Substitutions in a nanobody directed at an actinomycete YdeI/OmpD-associated protein

The surface covered by the modelled binder was a largely helical patch at the C-terminal end of the target sequence. The target was the Actinomycetes protein annotated as "Bacteriocin-protection, YdeI or OmpD-Associated", and the sequence used may represent a single domain of it. Binding was never measured, and all structures and outcomes described here came from computational prediction.

Target sequence: MNEITARNAAEWEAWLAAHHDTTKEVWIRTAKKHSGIESIRPDEATEVALCFGWIDSHRRRVDETWFLQRYSPRRKGSHWSAANLTLAAQLIAAGRMRPAGLAEFTRAR

Starting nanobody (VHH) sequence: QLQLVESGGGLVQAGGSMRLSCAASRNIINLLMGWHRQAPGKQRELVAKIFIKSRLLADSVKGRFTISRDNTKNTVYLQMNSLKVEDTAVYYCAAIDVISPKSYWGQGTQVTVSS

This is the structural model for those sequences.
């Protein structure tokens, strides 16, 4: 099981830039909000993932401080939630969508 | 409130080339545009899509067709090379506004490929 940590969106983005087209999944070890530990927030992680055509899925509890959040490339033909379509449109308007993310969005629409 | 007008269809011999044009009544920068076709007795099928820099072609036309756009003319093009009799169909231009999930369709242009 591939597991990483990311303190912020920049670290997660760097990982995706290096691995998004060769890796099939990763779990981000994420600190719960009230822990005081610097850790990427799930909404930020999902936003960055969408720019590369990746999507969040399963979450696993580790303990009172940590959980694991799974990310993987979006499968061909997968359904896009209304929330993800809205977020994708916002990322496109902001010029943040990467080529891989644009390709997946175009395929789905 | 968006009109799409196809042009460029007609009769062509197998092996030949043809370019279809789809003129939009407004700016196309933020539209997902594409071409579908419907042969007699068959379901309408996707041929090609274009959005920003992303392009997608149906497997049946890869290597023979290309899709492009000219934002200054609000026009999308389908270049069809190495045409086959099986490419005979009515070709429809379509557009989707990615902010509002509304679809627009042209009236279609006939392409007939003779052997």
């Amino acid at each position: 099981m591939n597991e990483i940590t990311a303190r912020n969106a920049a670290e997660w983005e760097a990982w995706l830039a290096a691995h998004h087209d060769t890796t099939k999944e990763v779990w981000i070890r994420t600190a719960k909000k009230h822990s005081g530990i610097e850790s990427i927030r799930p909404d930020e992680a999902t936003e960055v993932a969408l720019c590369f055509g990746w999507i969040d899925s399963h979450r696993r509890r580790v303990d009172e401080t940590w959980f694991l959040q799974r990310y993987s490339p979006r499968r061909k033909g997968s359904h896009w939630s209304a929330a993800n379509l809205t977020l994708a449109a916002q990322l496109i308007a902001a010029g943040r969508m990467r080529p891989a993310g644009l390709a997946e969005f175009t395929r789905a629409r | 409130q968006l009109q799409l007008v196809e042009s460029g269809g007609g009769l062509v011999q197998a092996g030949g080339s043809m370019r279809l044009s789809c003129a939009a009544s407004r700016n196309i920068i933020n539209l997902l545009m594409g071409w579908h076709r419907q042969a007699p007795g068959k379901q309408r099928e996707l041929v090609a899509k274009i959005f920003i820099k992303s392009r997608l072609l149906a497997d049946s036309v890869k290597g023979r067709f290309t899709i492009s756009r000219d934002n200054t003319k609000n026009t999308v093009y389908l270049q069809m090379n190495s045409l086959k009799v099986e490419d005979t169909a009515v070709y429809y231009c379509a557009a989707i506004d990615v902010i509002s999930p509304k679809s627009y369709w042209g009236q279609g242009t006939q392409v007939t490929v003779s052997s």

Residues were numbered sequentially along each chain, without an antibody numbering scheme. Each step made one substitution in the best design so far, called the incumbent, and was judged against it. The first incumbent was the starting nanobody, which could not be placed on the target with confidence.

Step 1 introduced S54K in the binder's CDR2 loop, and the variant was expected to be a weaker binder. The substitution exchanged a small polar side chain for a long, positively charged one. Neither design had a reliable pose, so contacts could not explain the decline. Serine was retained.

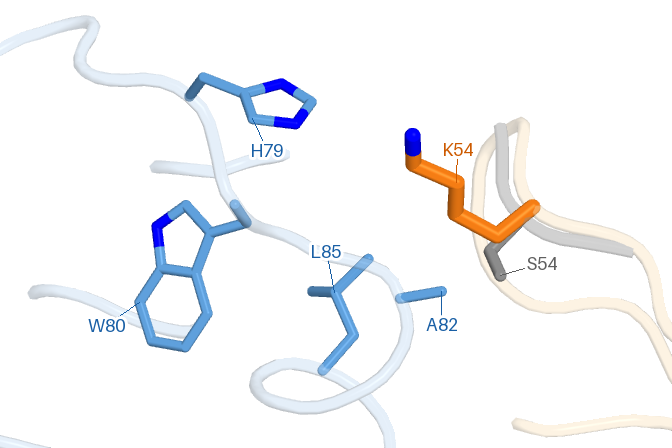
Binder substitution S54K with the old binder laid onto the new pose, showing the old side chain in gray, the new one in orange and target residues H79, W80, A82 and L85 in blue. Throughout, dashed lines are the polar contacts of just the one model drawn; the description keeps to bonds found in a majority of the models.

In step 2, K49W in CDR2 also gave what was expected to be a weaker binder. A flexible, charged side chain became a bulky aromatic one, but the nanobody's placement was uncertain both before and after, and no particular interaction could be held responsible. The incumbent was unchanged.

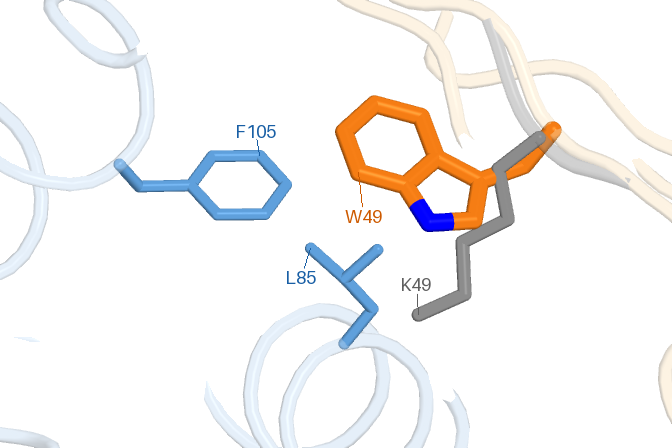
Binder substitution K49W near target residues L85 and F105, with the old binder laid onto the new pose.

With S54A, in step 3, predicted binding stayed about the same. Removing the serine hydroxyl left the pose unresolved and brought no evident cost or benefit, so the starting design remained the incumbent.

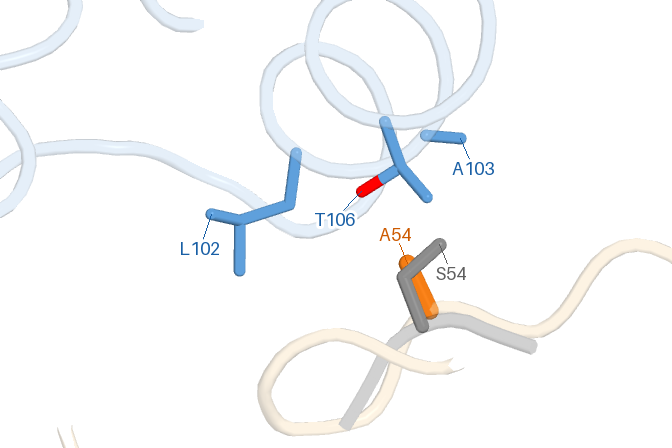
Binder substitution S54A beside target residues L102, A103 and T106.

Step 4 made P101N in CDR3, and this design was expected to be a stronger binder. The nanobody now adopted a defined pose, in which N101 formed a hydrogen bond to target R109, the last residue of the modelled chain. Asparagine offers a polar amide that proline lacks and also allows the backbone more freedom, and either property may have helped the loop meet the target. P101N was carried forward.

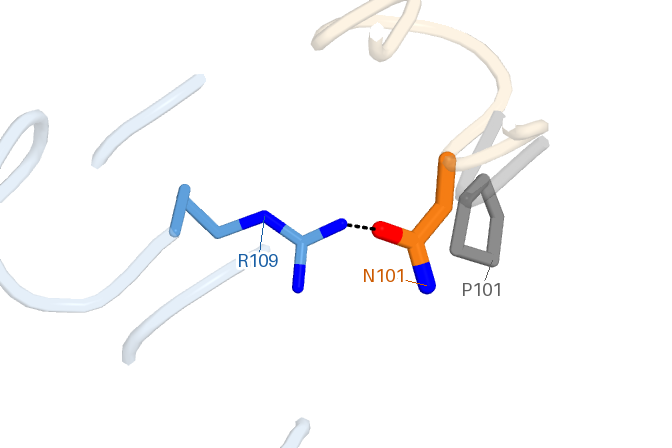
Binder substitution P101N beside target residue R109.

The CDR1 substitution L32I, in step 5, was expected to bind about as well as the incumbent. Leucine had rested against target T106 and R109, whereas isoleucine reached only R109. An equally large nonpolar side chain appeared to be an adequate replacement despite its different branching. Leucine stayed.

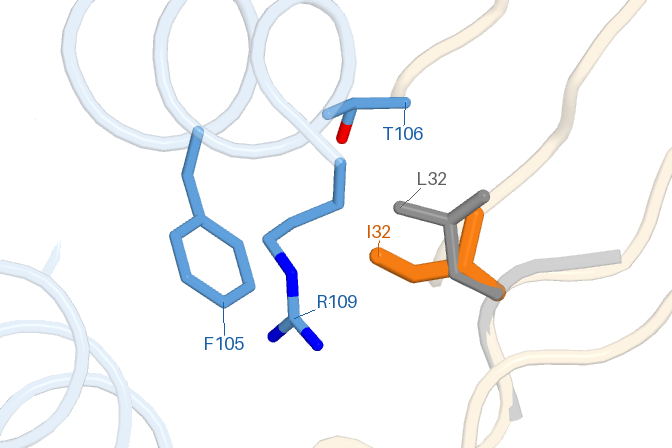
Binder substitution L32I with target residues F105, T106 and R109.

Step 6 tested F51N in CDR2, which was expected to make a far weaker binder. The phenylalanine ring had lain against target I92, L102, F105 and T106, and with asparagine in its place the complex lost its defined arrangement. That patch is mostly hydrophobic, and a short polar amide probably could neither cover it nor find partners to make up for the water it would shed. The substitution was dropped.

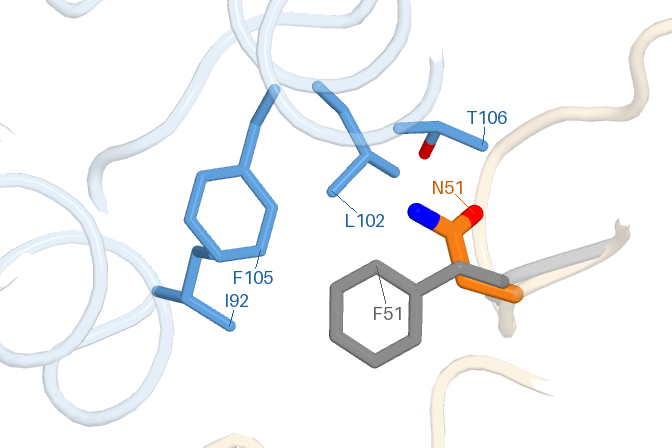
Binder substitution F51N with target residues I92, L102, F105 and T106, the variant laid onto the earlier design's pose.

Step 7, S54M, left the expected binding strength essentially unchanged. Serine had touched target L102 and T106 and formed a hydrogen bond to the backbone of A103. Methionine gave up that bond and spread across target P99, L102, A103 and T106. The wider nonpolar contact may have roughly offset the lost polar one, and the incumbent stood.

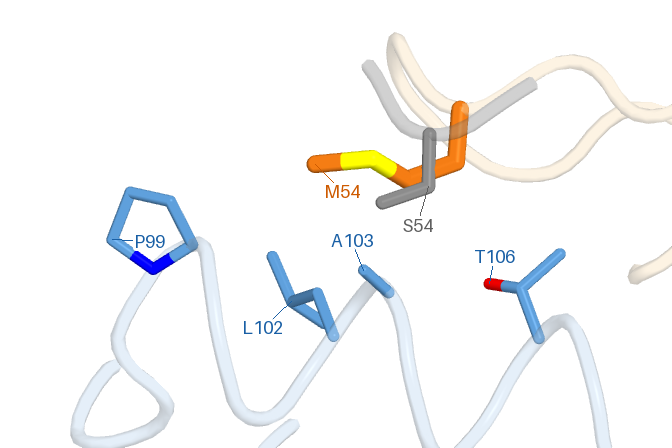
Binder substitution S54M with target residues P99, L102, A103 and T106.

In step 8, the CDR3 variant I96Y was expected to be neither a stronger nor a weaker binder. Isoleucine had contacted target R109; tyrosine kept that contact, added a hydrogen bond to it and reached target F105. Binder V98 also came against target A89. However, the hydrogen bonds from binder S54 to the target A103 backbone and from binder N101 to target R109 disappeared. The gains seemed to be cancelled by these losses, and I96 was retained.

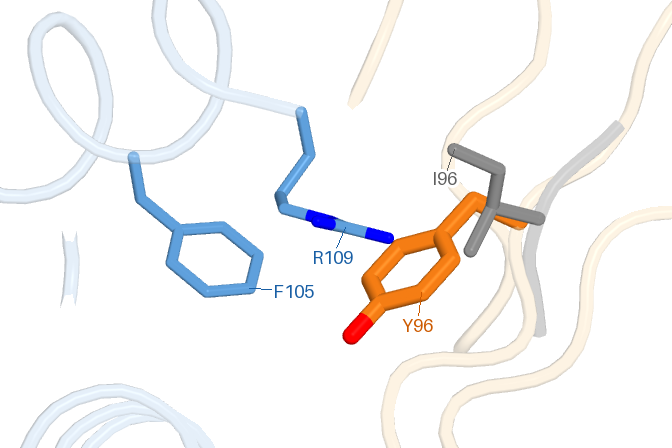
Binder substitution I96Y beside target residues F105 and R109.

Step 9 introduced F51L, and the result was expected to be a stronger binder. Leucine kept the contacts with target L102 and F105 but gave up those that phenylalanine had made with I92 and T106. The surrounding interface shifted as well. Binder V98 and I99 both met target A89, and the hydrogen bond from binder S54 moved from the target A103 backbone to T106, while binder L32 lost touch with target T106 and binder I96 with target R109. A smaller hydrophobic side chain may have let the loops settle into a better overall fit, even though it covered less of the target itself. F51L joined P101N in the incumbent.

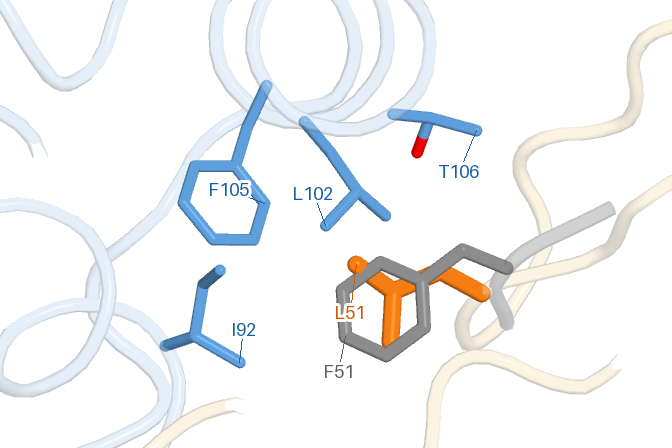
Binder substitution F51L with target residues I92, L102, F105 and T106.

L57Y in CDR2, made in step 10, produced no appreciable change in predicted binding. Neither leucine nor tyrosine engaged the target consistently, which probably explains why the larger ring made so little difference. It was not adopted.

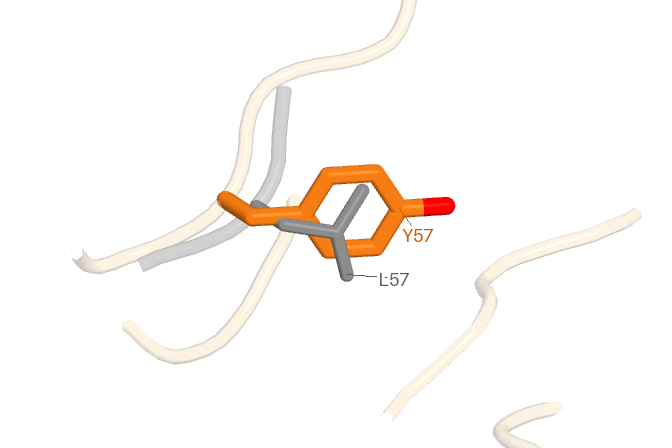
Binder substitution L57Y, with no target residue close enough to be drawn.

Step 11 made L32S, and the variant was expected to be a far weaker binder. Leucine had leaned on target R109, whereas the serine design could not be positioned reliably. Arginine has a nonpolar stem beneath its charged tip, and serine was probably too short and too polar to pack against such a surface. L32 was kept.

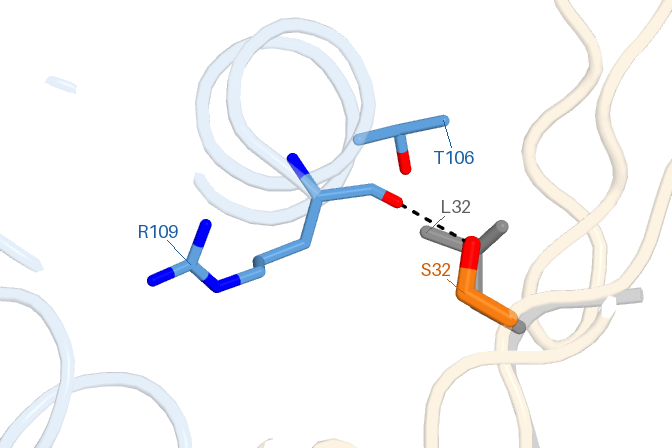
Binder substitution L32S beside target residues T106 and R109.

A far weaker binder was also expected from L32T in step 12. The pose in which leucine met target R109 again gave way to an uncertain placement, and the incumbent stood. Threonine branches close to the backbone, as does the isoleucine tolerated in an earlier incumbent, so branching alone was an unlikely cause. Together, the variants suggested that position 32 needed nonpolar bulk.

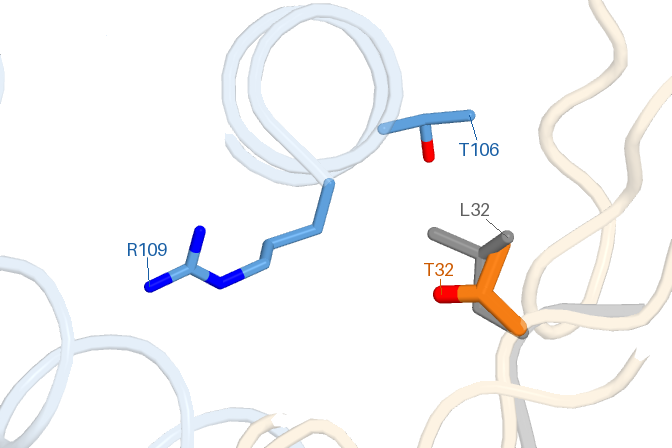
Binder substitution L32T beside target residues T106 and R109.

In step 13, L51M was expected to give a weaker binder. Where leucine had touched target L102 and F105, methionine touched I92, L102 and T106, and binder I96 regained its contact with target R109. The longer reach therefore did not help. Losing F105, or having to order a more flexible side chain, may have outweighed the additions, although the contacts did not settle the matter. Leucine was retained.

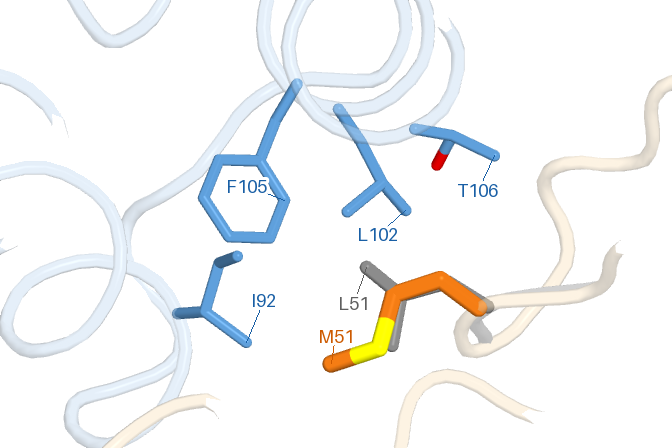
Binder substitution L51M with target residues I92, L102, F105 and T106.

Step 14 repeated K49W, now in the P101N+F51L background, where it was expected to produce a far weaker binder. Lysine had lain against target T106 and formed hydrogen bonds to the backbone of T106 and R109. The tryptophan variant had no dependable pose. Its rigid ring presumably could not reproduce the bonds made by an amine on a slender, flexible chain, and it may also have crowded the site. K49 stayed.

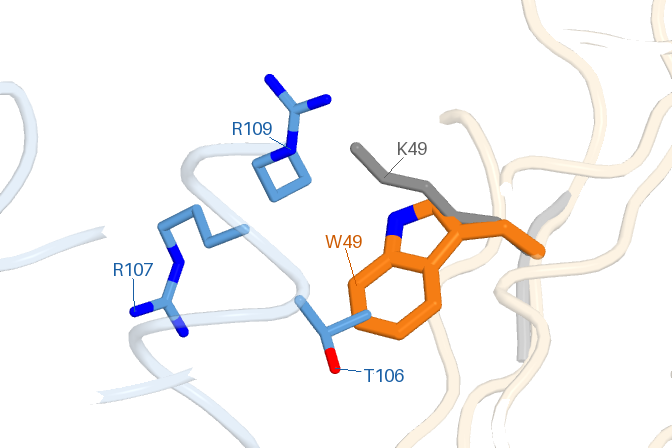
Binder substitution K49W with target residues T106, R107 and R109, the variant laid onto the earlier design's pose.

Step 15 placed N30L in CDR1, yielding a design expected to be a stronger binder. Asparagine had only grazed target I92 and A93, while leucine sat against A93. These helical residues have purely hydrocarbon side chains, so a nonpolar partner plausibly suited them better than an amide did. The incumbent became N30L+F51L+P101N.

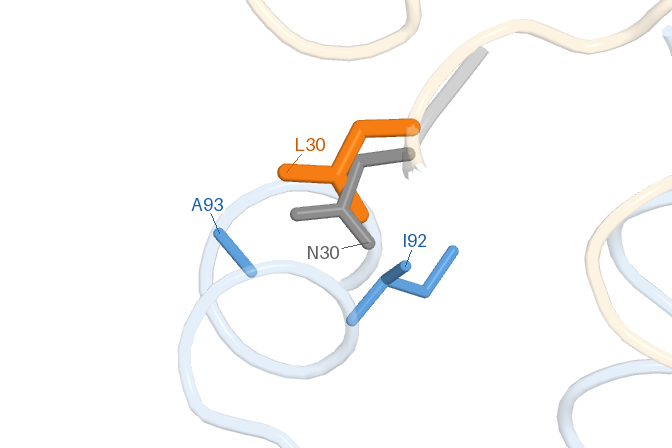
Binder substitution N30L beside target residues I92 and A93.

With V98I in CDR3, step 16 also gave what was expected to be a stronger binder. In the incumbent at that point, valine contacted only target F105; isoleucine preserved this and extended to A89 and I92. The extra methylene group appeared to fill space over the hydrophobic patch while keeping the branched shape of valine. V98I was carried forward.

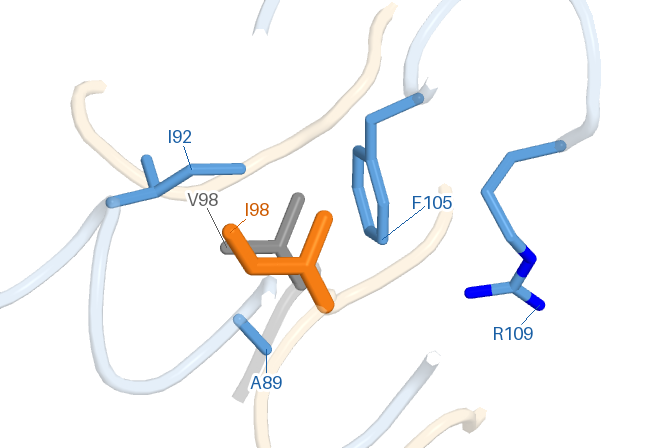
Binder substitution V98I with target residues A89, I92, F105 and R109.

The L51Y variant of step 17 was expected to be a far weaker binder. Leucine had been seated against target L102 and F105, but no trustworthy pose emerged with tyrosine. Phenylalanine had been accommodated here in earlier designs, so the added hydroxyl may have been poorly tolerated on the nonpolar patch. The intervening substitutions could also have left less room for a ring. L51 was kept.

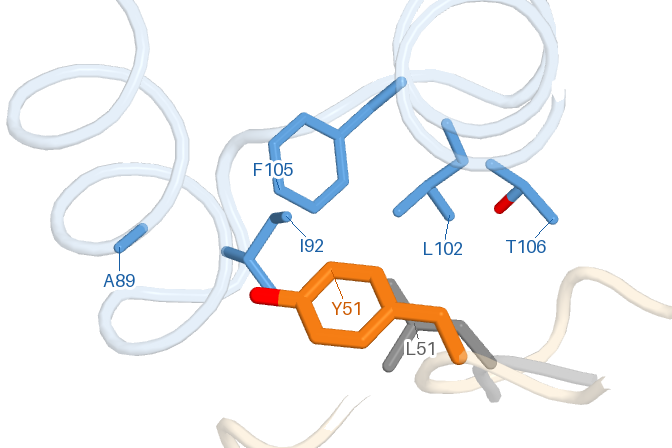
Binder substitution L51Y with target residues A89, I92, L102, F105 and T106.

Step 18 introduced K49E, and a far weaker binder was expected. In the incumbent, lysine touched target T106 and formed hydrogen bonds to the backbone of T106, R107 and R109; with glutamate, the placement became uncertain. A carboxylate cannot donate hydrogen bonds to backbone carbonyl oxygens, and it was probably repelled by the partial negative charge at the C-terminal end of the helix. As with tryptophan, the result pointed to a need for the lysine amine, and the incumbent was retained.

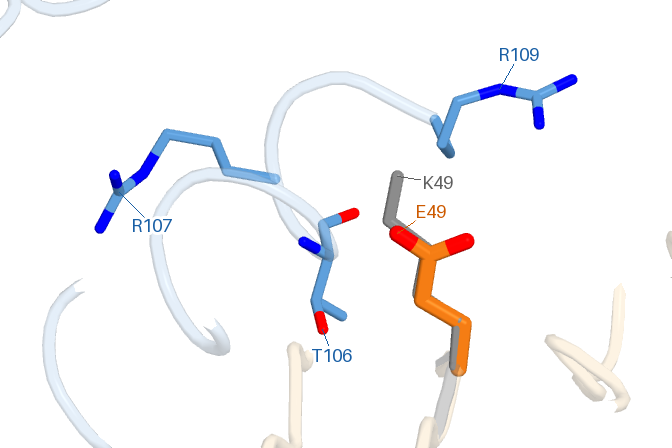
Binder substitution K49E with target residues T106, R107 and R109, the variant laid onto the earlier design's pose.

The best design overall was N30L+F51L+V98I+P101N. It was expected to be a far stronger binder than the starting nanobody, and its interface was predicted with confidence.

Final nanobody sequence: QLQLVESGGGLVQAGGSMRLSCAASRNIILLLMGWHRQAPGKQRELVAKILIKSRLLADSVKGRFTISRDNTKNTVYLQMNSLKVEDTAVYYCAAIDIISNKSYWGQGTQVTVSS

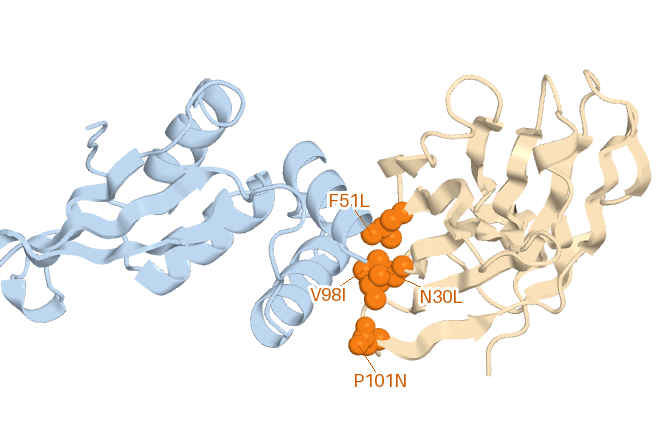
The whole final complex, with the target in pale blue, the binder in pale orange and the side chains that differ from the start as orange spheres.

Against this target, the predictions favored medium-sized aliphatic side chains over the hydrophobic helical patch. Binder L30 covered target A93, binder I98 spanned target A89, I92 and F105, and binder L51 met target L102 and F105. Leucine was the best residue tried at position 51, ahead of both phenylalanine and methionine. Binder I52 and I99 added contacts with target L102 and A89, respectively, and binder L56 lay against target R107, but these positions were never varied.

At the end of the target chain, the predictions favored hydrogen bonds flanked by nonpolar packing. This meant lysine at binder position 49 to engage the backbone of target T106, R107 and R109, asparagine at position 101 to bond with target R109, and a leucine-sized hydrophobic residue at position 32 against target T106 and R109. Binder S54, bonded to target T106, and binder I96, resting on target R109, tolerated some replacements without benefit, as did the noncontacting position 57. The binder substitutions to avoid, on these predictions, were small polar residues at 32, a bulky aromatic or an acid at 49, and asparagine or tyrosine at 51. Lysine at 54 was also disfavored, though it was tried only before a defined pose had emerged.